# Nanobody variants against a cyanobacterial polyketide synthase

The starting design was a 120-residue nanobody (VHH) that could not be placed with confidence anywhere on its target, a polyketide synthase sequence from Cyanophyceae that may represent a single domain. All structures and binding changes described here were computed from modelled interfaces, not measured.

Target sequence: MLETIADKIDQECHTEEAIQAWLVSHLAQRLEVDPEEIDIQEPFESYNLESADALILLGRLENYLGREISPTLLWNYPNIEALAERLAEDAND

Starting design: QVQLVESGGGMVQPGGSLRLSCAASGFTFSLFLMSWVRRAPGKGPEWVSTIGPLGLYTSYADSVKGRFTISRDNAKNTLYLQMNSLKPEDTALYYCATYVNEGSRARRHWGQGTQVTVSS

Here is the predicted structure of the unmutated complex.
Amino acid sequence: MLETIADKIDQECHTEEAIQAWLVSHLAQRLEVDPEEIDIQEPFESYNLESADALILLGRLENYLGREISPTLLWNYPNIEALAERLAEDAND
Amino acid sequence: QVQLVESGGGMVQPGGSLRLSCAASGFTFSLFLMSWVRRAPGKGPEWVSTIGPLGLYTSYADSVKGRFTISRDNAKNTLYLQMNSLKPEDTALYYCATYVNEGSRARRHWGQGTQVTVSS
């Protein structure tokens, strides 16, 4: 029973689609734009965010996923599409 | 005041080429990453390409890789997009865009756009 509940929580919280939606929503909120204006292929660097804001968003993402995320992942997965795919793969491993 | 003015659009046959320009003013152009974004009829914005402040970093959407080349001339405060091997699906209003910091927040700025139409 506890393992079944944990399985549902993992699947519900960590799908690629859920992570994408989370990132789109929080980035759109920070930029004060409509979420439909966020393109998941656009590089994070193009938004010219201050370092403090980037760290806050990363911390919120860690809380959402329930695990620590190395900032170096952003070098290898520099947009919402790539990052969400990678994070979903990590949750399944 | 940030001002971005796109030009160079037009009508072209499939397989053709166009070069878009974006004249920038009202900010220190050489300090900011610049992007091209397009909006096809009835669709939301689609990111096309981004270039770093020095022109050393470039990135492209999958749909345009190998066909489009972004560049900039910081001495002229001008951003460019060379579009080759154009397809009907490239038909869109093309915008020059940037996020300029106003205090601690980045604010999105767009030009008026330049129309590119690819048809037989």

Residues are numbered sequentially along each chain, not by an antibody scheme. Each trial was made on, and compared with, the best design up to that point, called the incumbent.

## CDR3 and CDR1

Trial 1 put valine in place of Thr98 and tyrosine in place of Ala106, both in the binder's CDR3, and the pair was predicted to be strongly beneficial. The nanobody now adopted a defined pose. Its Tyr106 lay against target Arg30, Leu31, Leu49 and Asp53, and hydrogen-bonded to Asp53 and the backbone of Glu50, while binder Val98 only grazed target Asn48. Tyrosine suits such a mixed patch, with a ring to cover nonpolar atoms and a hydroxyl to engage polar ones. The substitutions came together, so neither could be given sole credit, and both were carried forward.

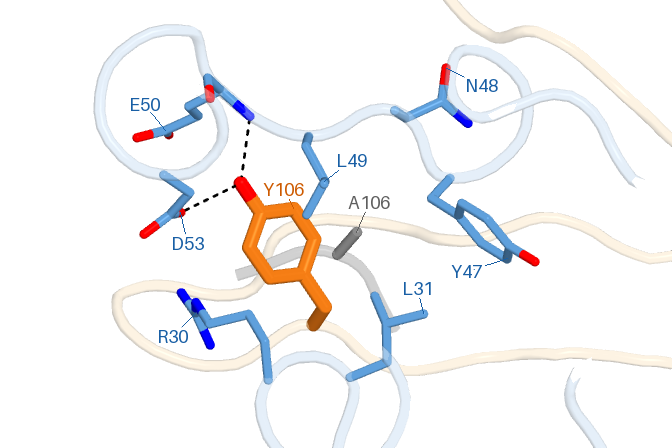
Tyrosine in place of binder Ala106, with the old side chain in gray, the new one in orange, and target residues including Arg30, Leu31, Leu49, Glu50 and Asp53 in blue. The close-ups each come from a single predicted structure, whose polar contacts are dashed; the text follows the consensus of the predictions, so the two can differ.

Alanine in place of Leu33, in CDR1, was predicted to be beneficial in trial 2. Leucine had rested against target Glu45, Ser46 and Asn48. Alanine kept only the Glu45 packing and the backbone hydrogen bond to Asn48, and binder Tyr57 gained a contact with Glu45. A bulky nonpolar side chain may have fitted this polar stretch poorly, despite touching more of it. The Ala33 variant became the incumbent.

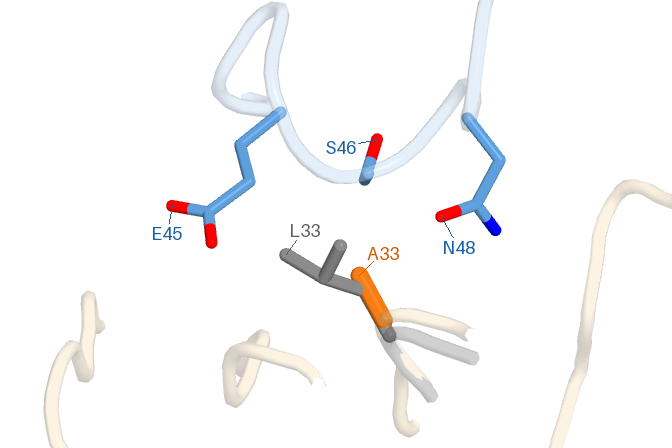
Alanine in place of binder Leu33, beside target Glu45, Ser46 and Asn48.

## Along the CDR3 loop

Trial 3 introduced serine in place of Tyr99, a substitution predicted to be strongly deleterious. Serine preserved the contact with target Tyr47 and the backbone hydrogen bond to Asn48, but no longer reached Leu31. Losing this hydrophobic packing was the likely cost, and Tyr99 was retained.

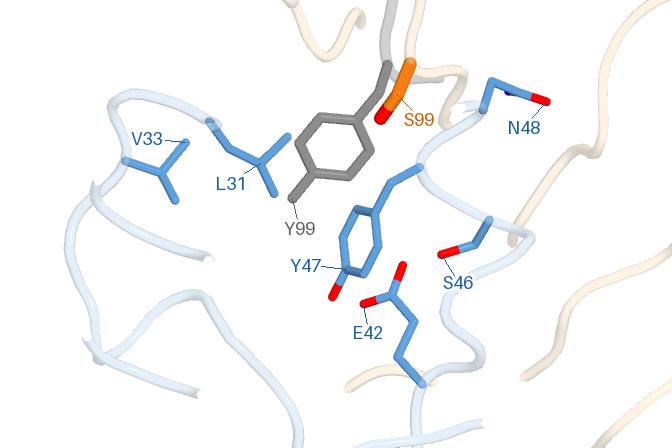
Serine in place of binder Tyr99, among target residues including Leu31, Tyr47 and Asn48.

In trial 4, leucine in place of Tyr99 was predicted to be neutral. Leucine reached both target Leu31 and Tyr47 and kept the backbone bond to Asn48, although binder Asn101 lost its hydrogen bond to target Glu50. Set beside the serine result, this suggested that nonpolar bulk mattered more here than an aromatic ring or a hydroxyl. The incumbent was unchanged.

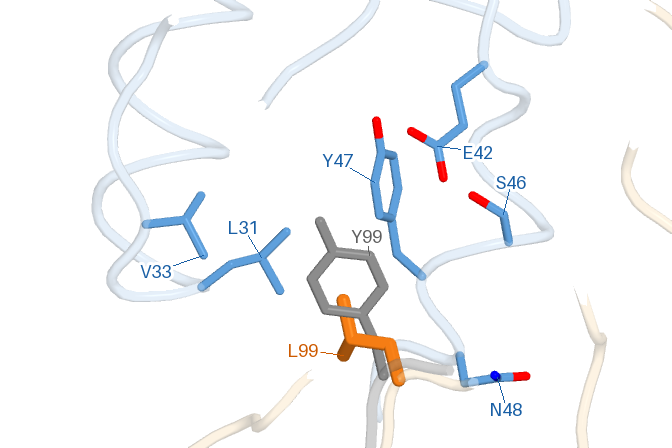
Leucine in place of binder Tyr99, with target Leu31, Tyr47, Asn48 and their neighbours.

Histidine in place of Arg108 was predicted to be strongly deleterious in trial 5 and was not kept. The arginine had made no consistent contact with the target in the incumbent, yet the variant had no reliable pose. The incumbent's contacts did not explain this result.

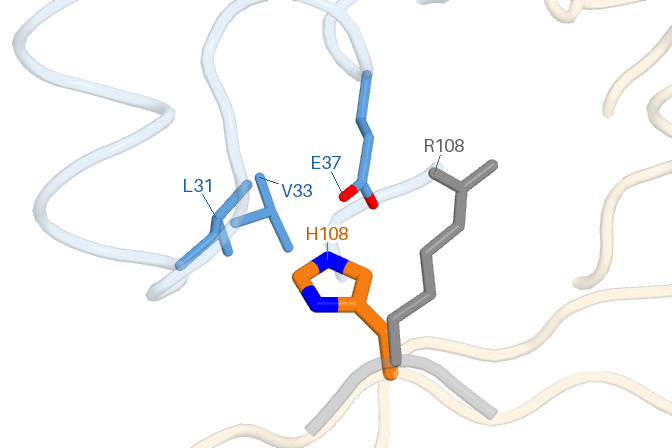
Histidine in place of binder Arg108, laid onto the incumbent's pose near target Leu31, Val33 and Glu37.

Trial 6 combined glutamine in place of Ser104 with tyrosine in place of Arg105, and was predicted to be strongly deleterious. Binder Ser104 had brushed target Arg30, and binder Arg105 had formed a salt bridge with target Glu32. Neither new residue held a stable contact. Loss of the charge pair was a plausible cause, but the two effects could not be separated, and both substitutions were dropped.

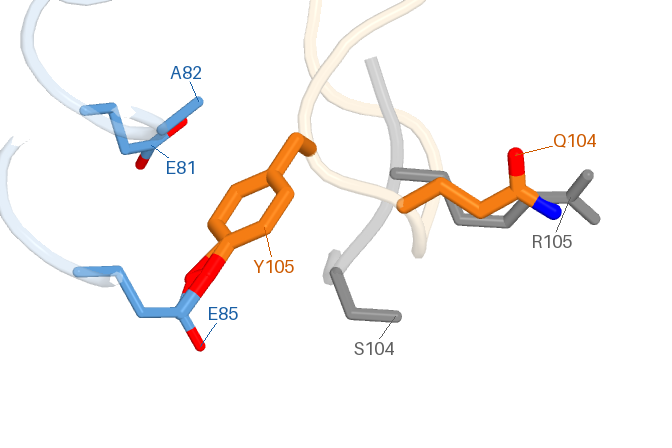
Glutamine in place of binder Ser104 and tyrosine in place of Arg105, with the old binder laid onto the new pose near target Glu81, Ala82 and Glu85.

## CDR1 and CDR2 beside target Glu45 and Asn48

For trial 7, glutamate in place of Gly52 in CDR2 was predicted to be strongly deleterious. The glycine had made glancing contact with target Glu45, and the variant could not be positioned with confidence. An acidic side chain here could have crowded the interface, repelled Glu45, or both. Gly52 stayed.

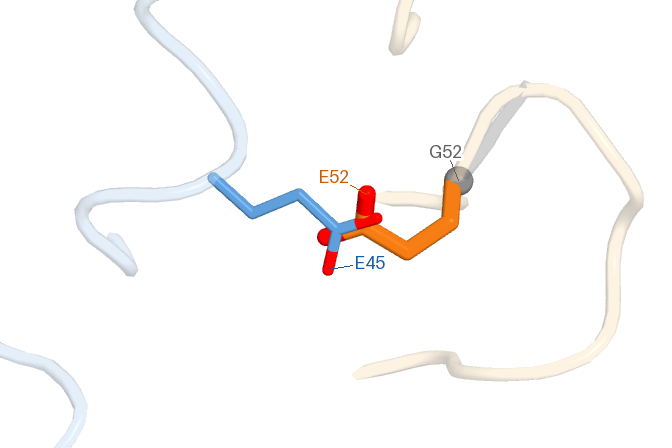
Glutamate in place of binder Gly52, laid onto the incumbent's pose beside target Glu45.

Trial 8, asparagine in place of Ala33, was predicted to be neutral. Asparagine kept alanine's contacts and added hydrogen bonds to target Asn48 and the backbone of Glu45, while binder Tyr57 lost its packing against Glu45. The gains and the loss may have offset each other. This polar site appeared to accept an amide more readily than the original leucine, but the incumbent kept alanine.

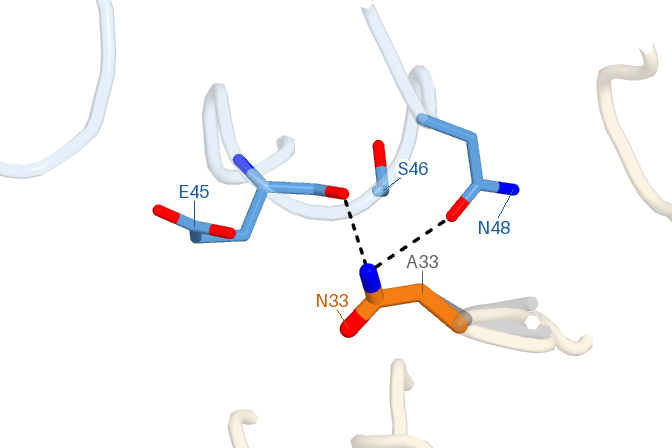
Asparagine in place of binder Ala33, next to target Glu45, Ser46 and Asn48.

In trial 9, tryptophan in place of Phe32 in CDR1 was predicted to be neutral. Either ring lay against target Asn48, so the larger one apparently found little more to cover. Elsewhere, binder Ser104 gained a backbone hydrogen bond to target Arg30, with no evident net advantage. The substitution was not adopted.

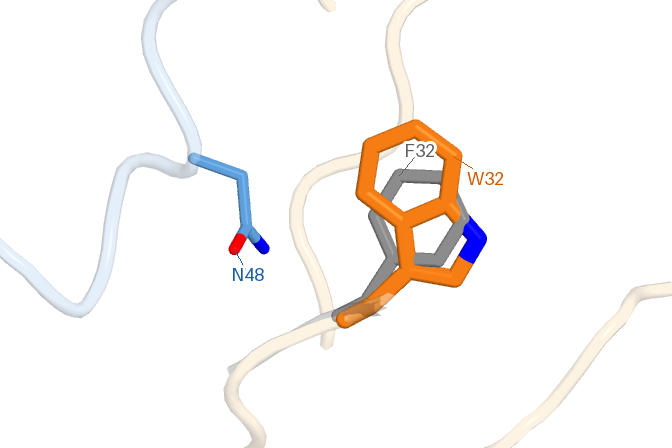
Tryptophan in place of binder Phe32, beside target Asn48.

Tryptophan in place of Tyr57, in CDR2, was predicted to be strongly deleterious in trial 10. The tyrosine had leaned on target Glu45, whereas the variant lacked a dependable pose. The wider indole may not have fitted, or the tyrosine hydroxyl may have better suited the polar surroundings. Tyr57 was retained.

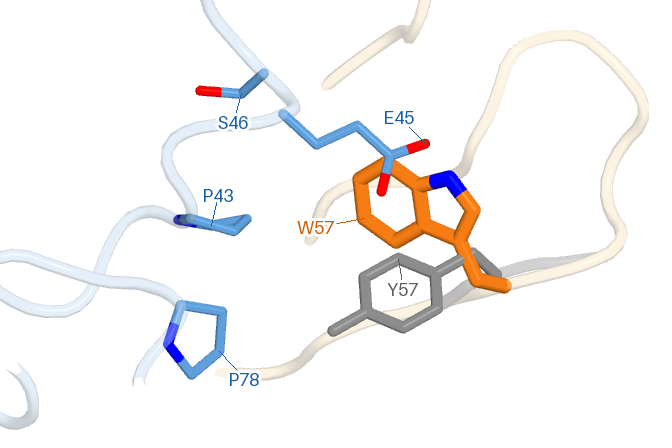
Tryptophan in place of binder Tyr57, laid onto the incumbent's pose near target Pro43, Glu45, Ser46 and Pro78.

## Binder positions 50 and 108

Trial 11 paired lysine in place of Thr50 with asparagine in place of Arg108, a combination predicted to be strongly deleterious. Thr50, in CDR2, had sat against target Pro43 and Ser46, while Arg108 had no persistent partner. The variant's placement was uncertain, and it was set aside. A long, charged lysine may have been hard to accommodate, but it could not be singled out, since replacing Arg108 alone had already been costly.

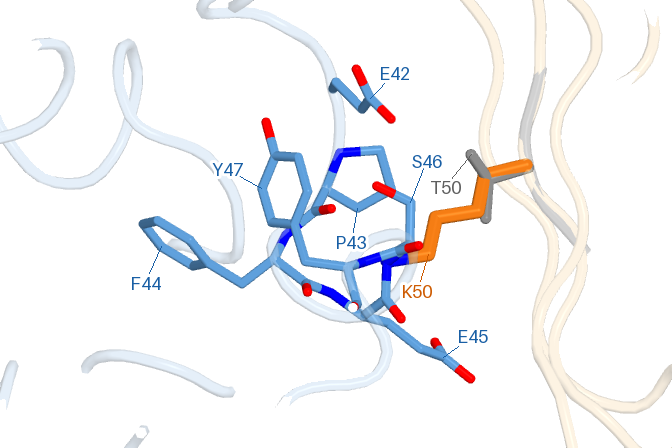
Lysine in place of binder Thr50, laid onto the incumbent's pose along target residues Glu42 to Tyr47.

In trial 12, glutamine in place of Arg108 was predicted to be strongly deleterious. Again no reliable pose emerged, and there was no lost contact to account for it. Since neither histidine nor glutamine could stand in for arginine, its positive charge or reach may have mattered near this acidic target. The incumbent stood.

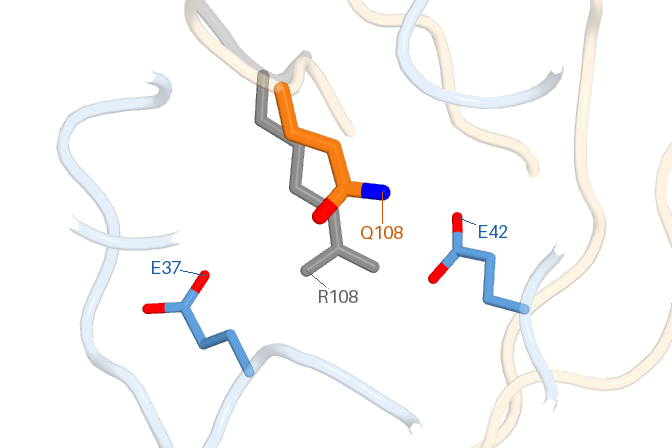
Glutamine in place of binder Arg108, laid onto the incumbent's pose near target Glu37 and Glu42.

## Around target Tyr47 and Asn48

Glutamine in place of Phe32 was predicted to be neutral in trial 13. It maintained the packing against target Asn48 and added a hydrogen bond to that residue. An aromatic ring therefore seemed dispensable, and the new bond may only have replaced bonds to water. Phe32 remained in the incumbent.

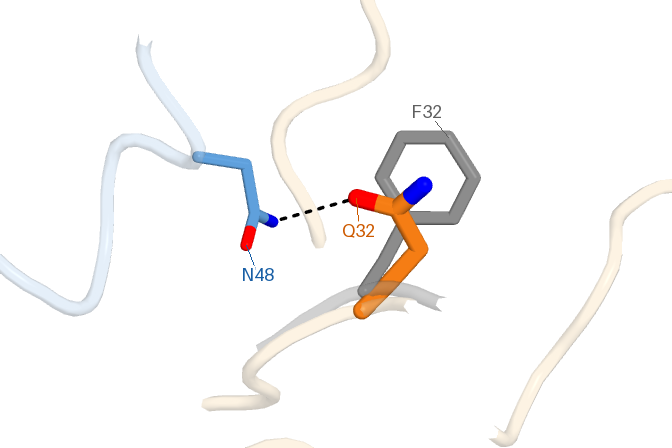
Glutamine in place of binder Phe32, next to target Asn48.

Trial 14 put aspartate in place of Tyr99 and was predicted to be strongly deleterious. Whereas tyrosine had covered target Leu31 and Tyr47, the variant could not be placed reliably and was discarded. Like serine, aspartate lacks the nonpolar bulk that tyrosine and leucine share, and its negative charge probably added a penalty against an acidic target.

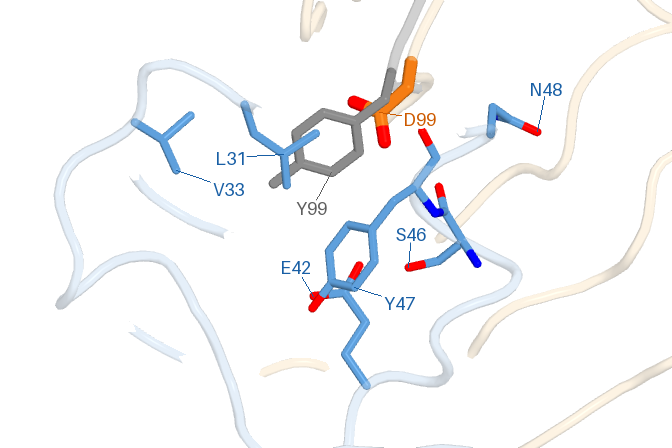
Aspartate in place of binder Tyr99, laid onto the incumbent's pose among target residues including Leu31, Glu42, Tyr47 and Asn48.

Lysine in place of Val98, in trial 15, was predicted to be deleterious. Valine's marginal contact with target Asn48 disappeared. Binder Trp47 also lost a backbone hydrogen bond to target Asp39, and binder Tyr106 its packing against target Asp53, while binder Asp62 gained a hydrogen bond and packing with target Gln41. These scattered changes suggested that position 98 influenced how the whole nanobody was seated. Valine was kept.

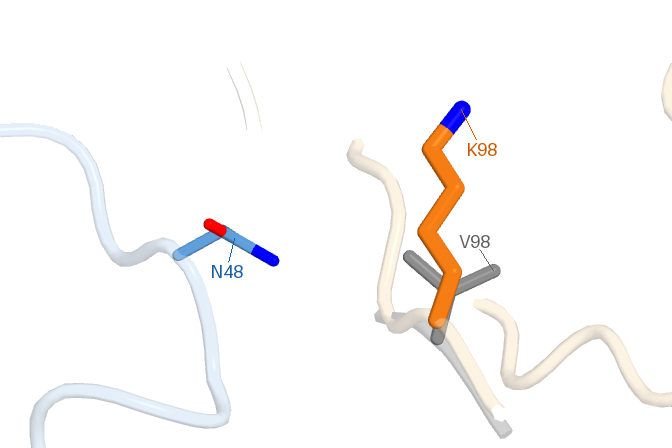
Lysine in place of binder Val98, shown with target Asn48.

## CDR3 beside target Arg30

In trial 16, phenylalanine in place of Tyr106 was predicted to be deleterious. The ring still met target Arg30, Leu31 and Leu49, and now also Asn48, but the hydrogen bonds to Asp53 and the Glu50 backbone were gone, as was the packing against Asp53. Because the two residues differ only by a hydroxyl, the result pointed to a contribution from that group. Tyrosine was retained.

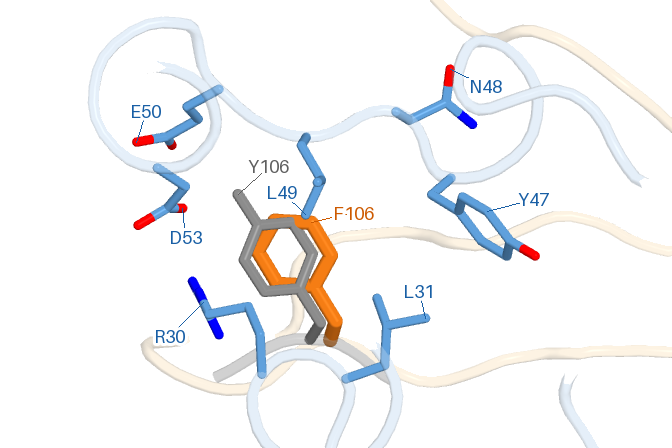
Phenylalanine in place of binder Tyr106, with target residues including Arg30, Leu31, Leu49, Glu50 and Asp53.

Trial 17 introduced glycine in place of Ser104, which was predicted to be beneficial. Serine's light touch on target Arg30 gave way to a backbone hydrogen bond with that residue. Glycine permits backbone angles that other residues disfavor and may have let the loop settle more easily. The bond alone was an incomplete explanation, since it had also appeared in the neutral Trp32 variant. Gly104 was carried forward.

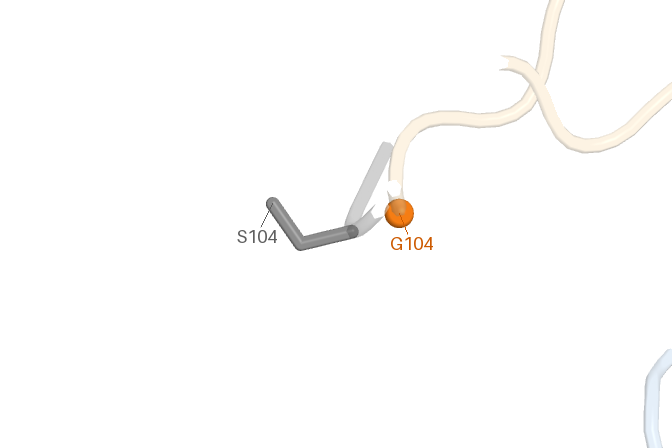
Glycine in place of binder Ser104, with no target residue close enough to be drawn.

## The complete interface

The best design overall came from trial 17. It carried alanine in place of Leu33, valine in place of Thr98, glycine in place of Ser104 and tyrosine in place of Ala106. Together these substitutions were predicted to be strongly beneficial relative to the start, and the interface was modelled with confidence.

Final design: QVQLVESGGGMVQPGGSLRLSCAASGFTFSLFAMSWVRRAPGKGPEWVSTIGPLGLYTSYADSVKGRFTISRDNAKNTLYLQMNSLKPEDTALYYCAVYVNEGGRYRRHWGQGTQVTVSS

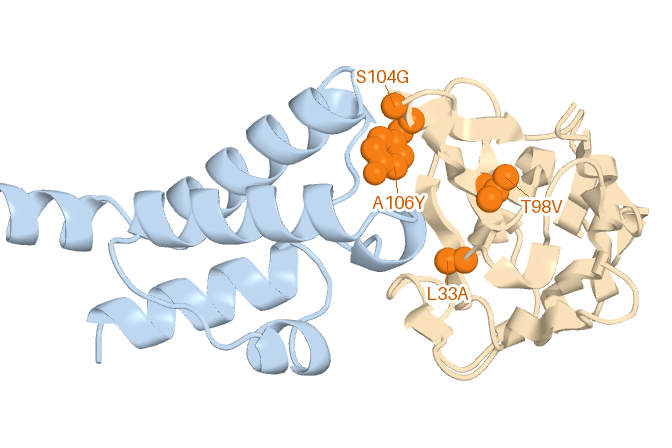
The whole final complex, with the target in pale blue, the binder in pale orange and the side chains that differ from the start as orange spheres.

In this complex, binder Arg108 formed a salt bridge with target Glu42, a possible reason for its earlier sensitivity. Binder Arg105 paired with target Glu32, and binder Asn101 hydrogen-bonded to target Glu50. The framework also took part, through positions that were never varied. Its Trp47 rested on target Asp39, Gln41, Glu42 and Pro43, and its Asp62 made a backbone hydrogen bond to target Gln41 while lying near the like-charged Glu81.

Against this target, the predictions favored an interface carried largely by CDR3. They preferred tyrosine at binder position 106, with its ring against target Leu31 and Leu49 and its hydroxyl available for hydrogen bonding, and a large hydrophobic residue, tyrosine or leucine, at 99 to cover target Leu31 and Tyr47. They also favored valine over lysine at 98, glycine at 104, and arginine at 108 and probably at 105, opposite target glutamates. Backbone hydrogen bonds from binder positions 33 and 99 held target Asn48. Alanine or asparagine suited position 33, while 32 accepted phenylalanine, tryptophan or glutamine. CDR2 was best left with Gly52, Tyr57 and, less certainly, Thr50. The predictions disfavored leucine at 33, glutamate at 52, tryptophan at 57, short polar or acidic side chains at 99, loss of the hydroxyl at 106, and every replacement tried for Arg108.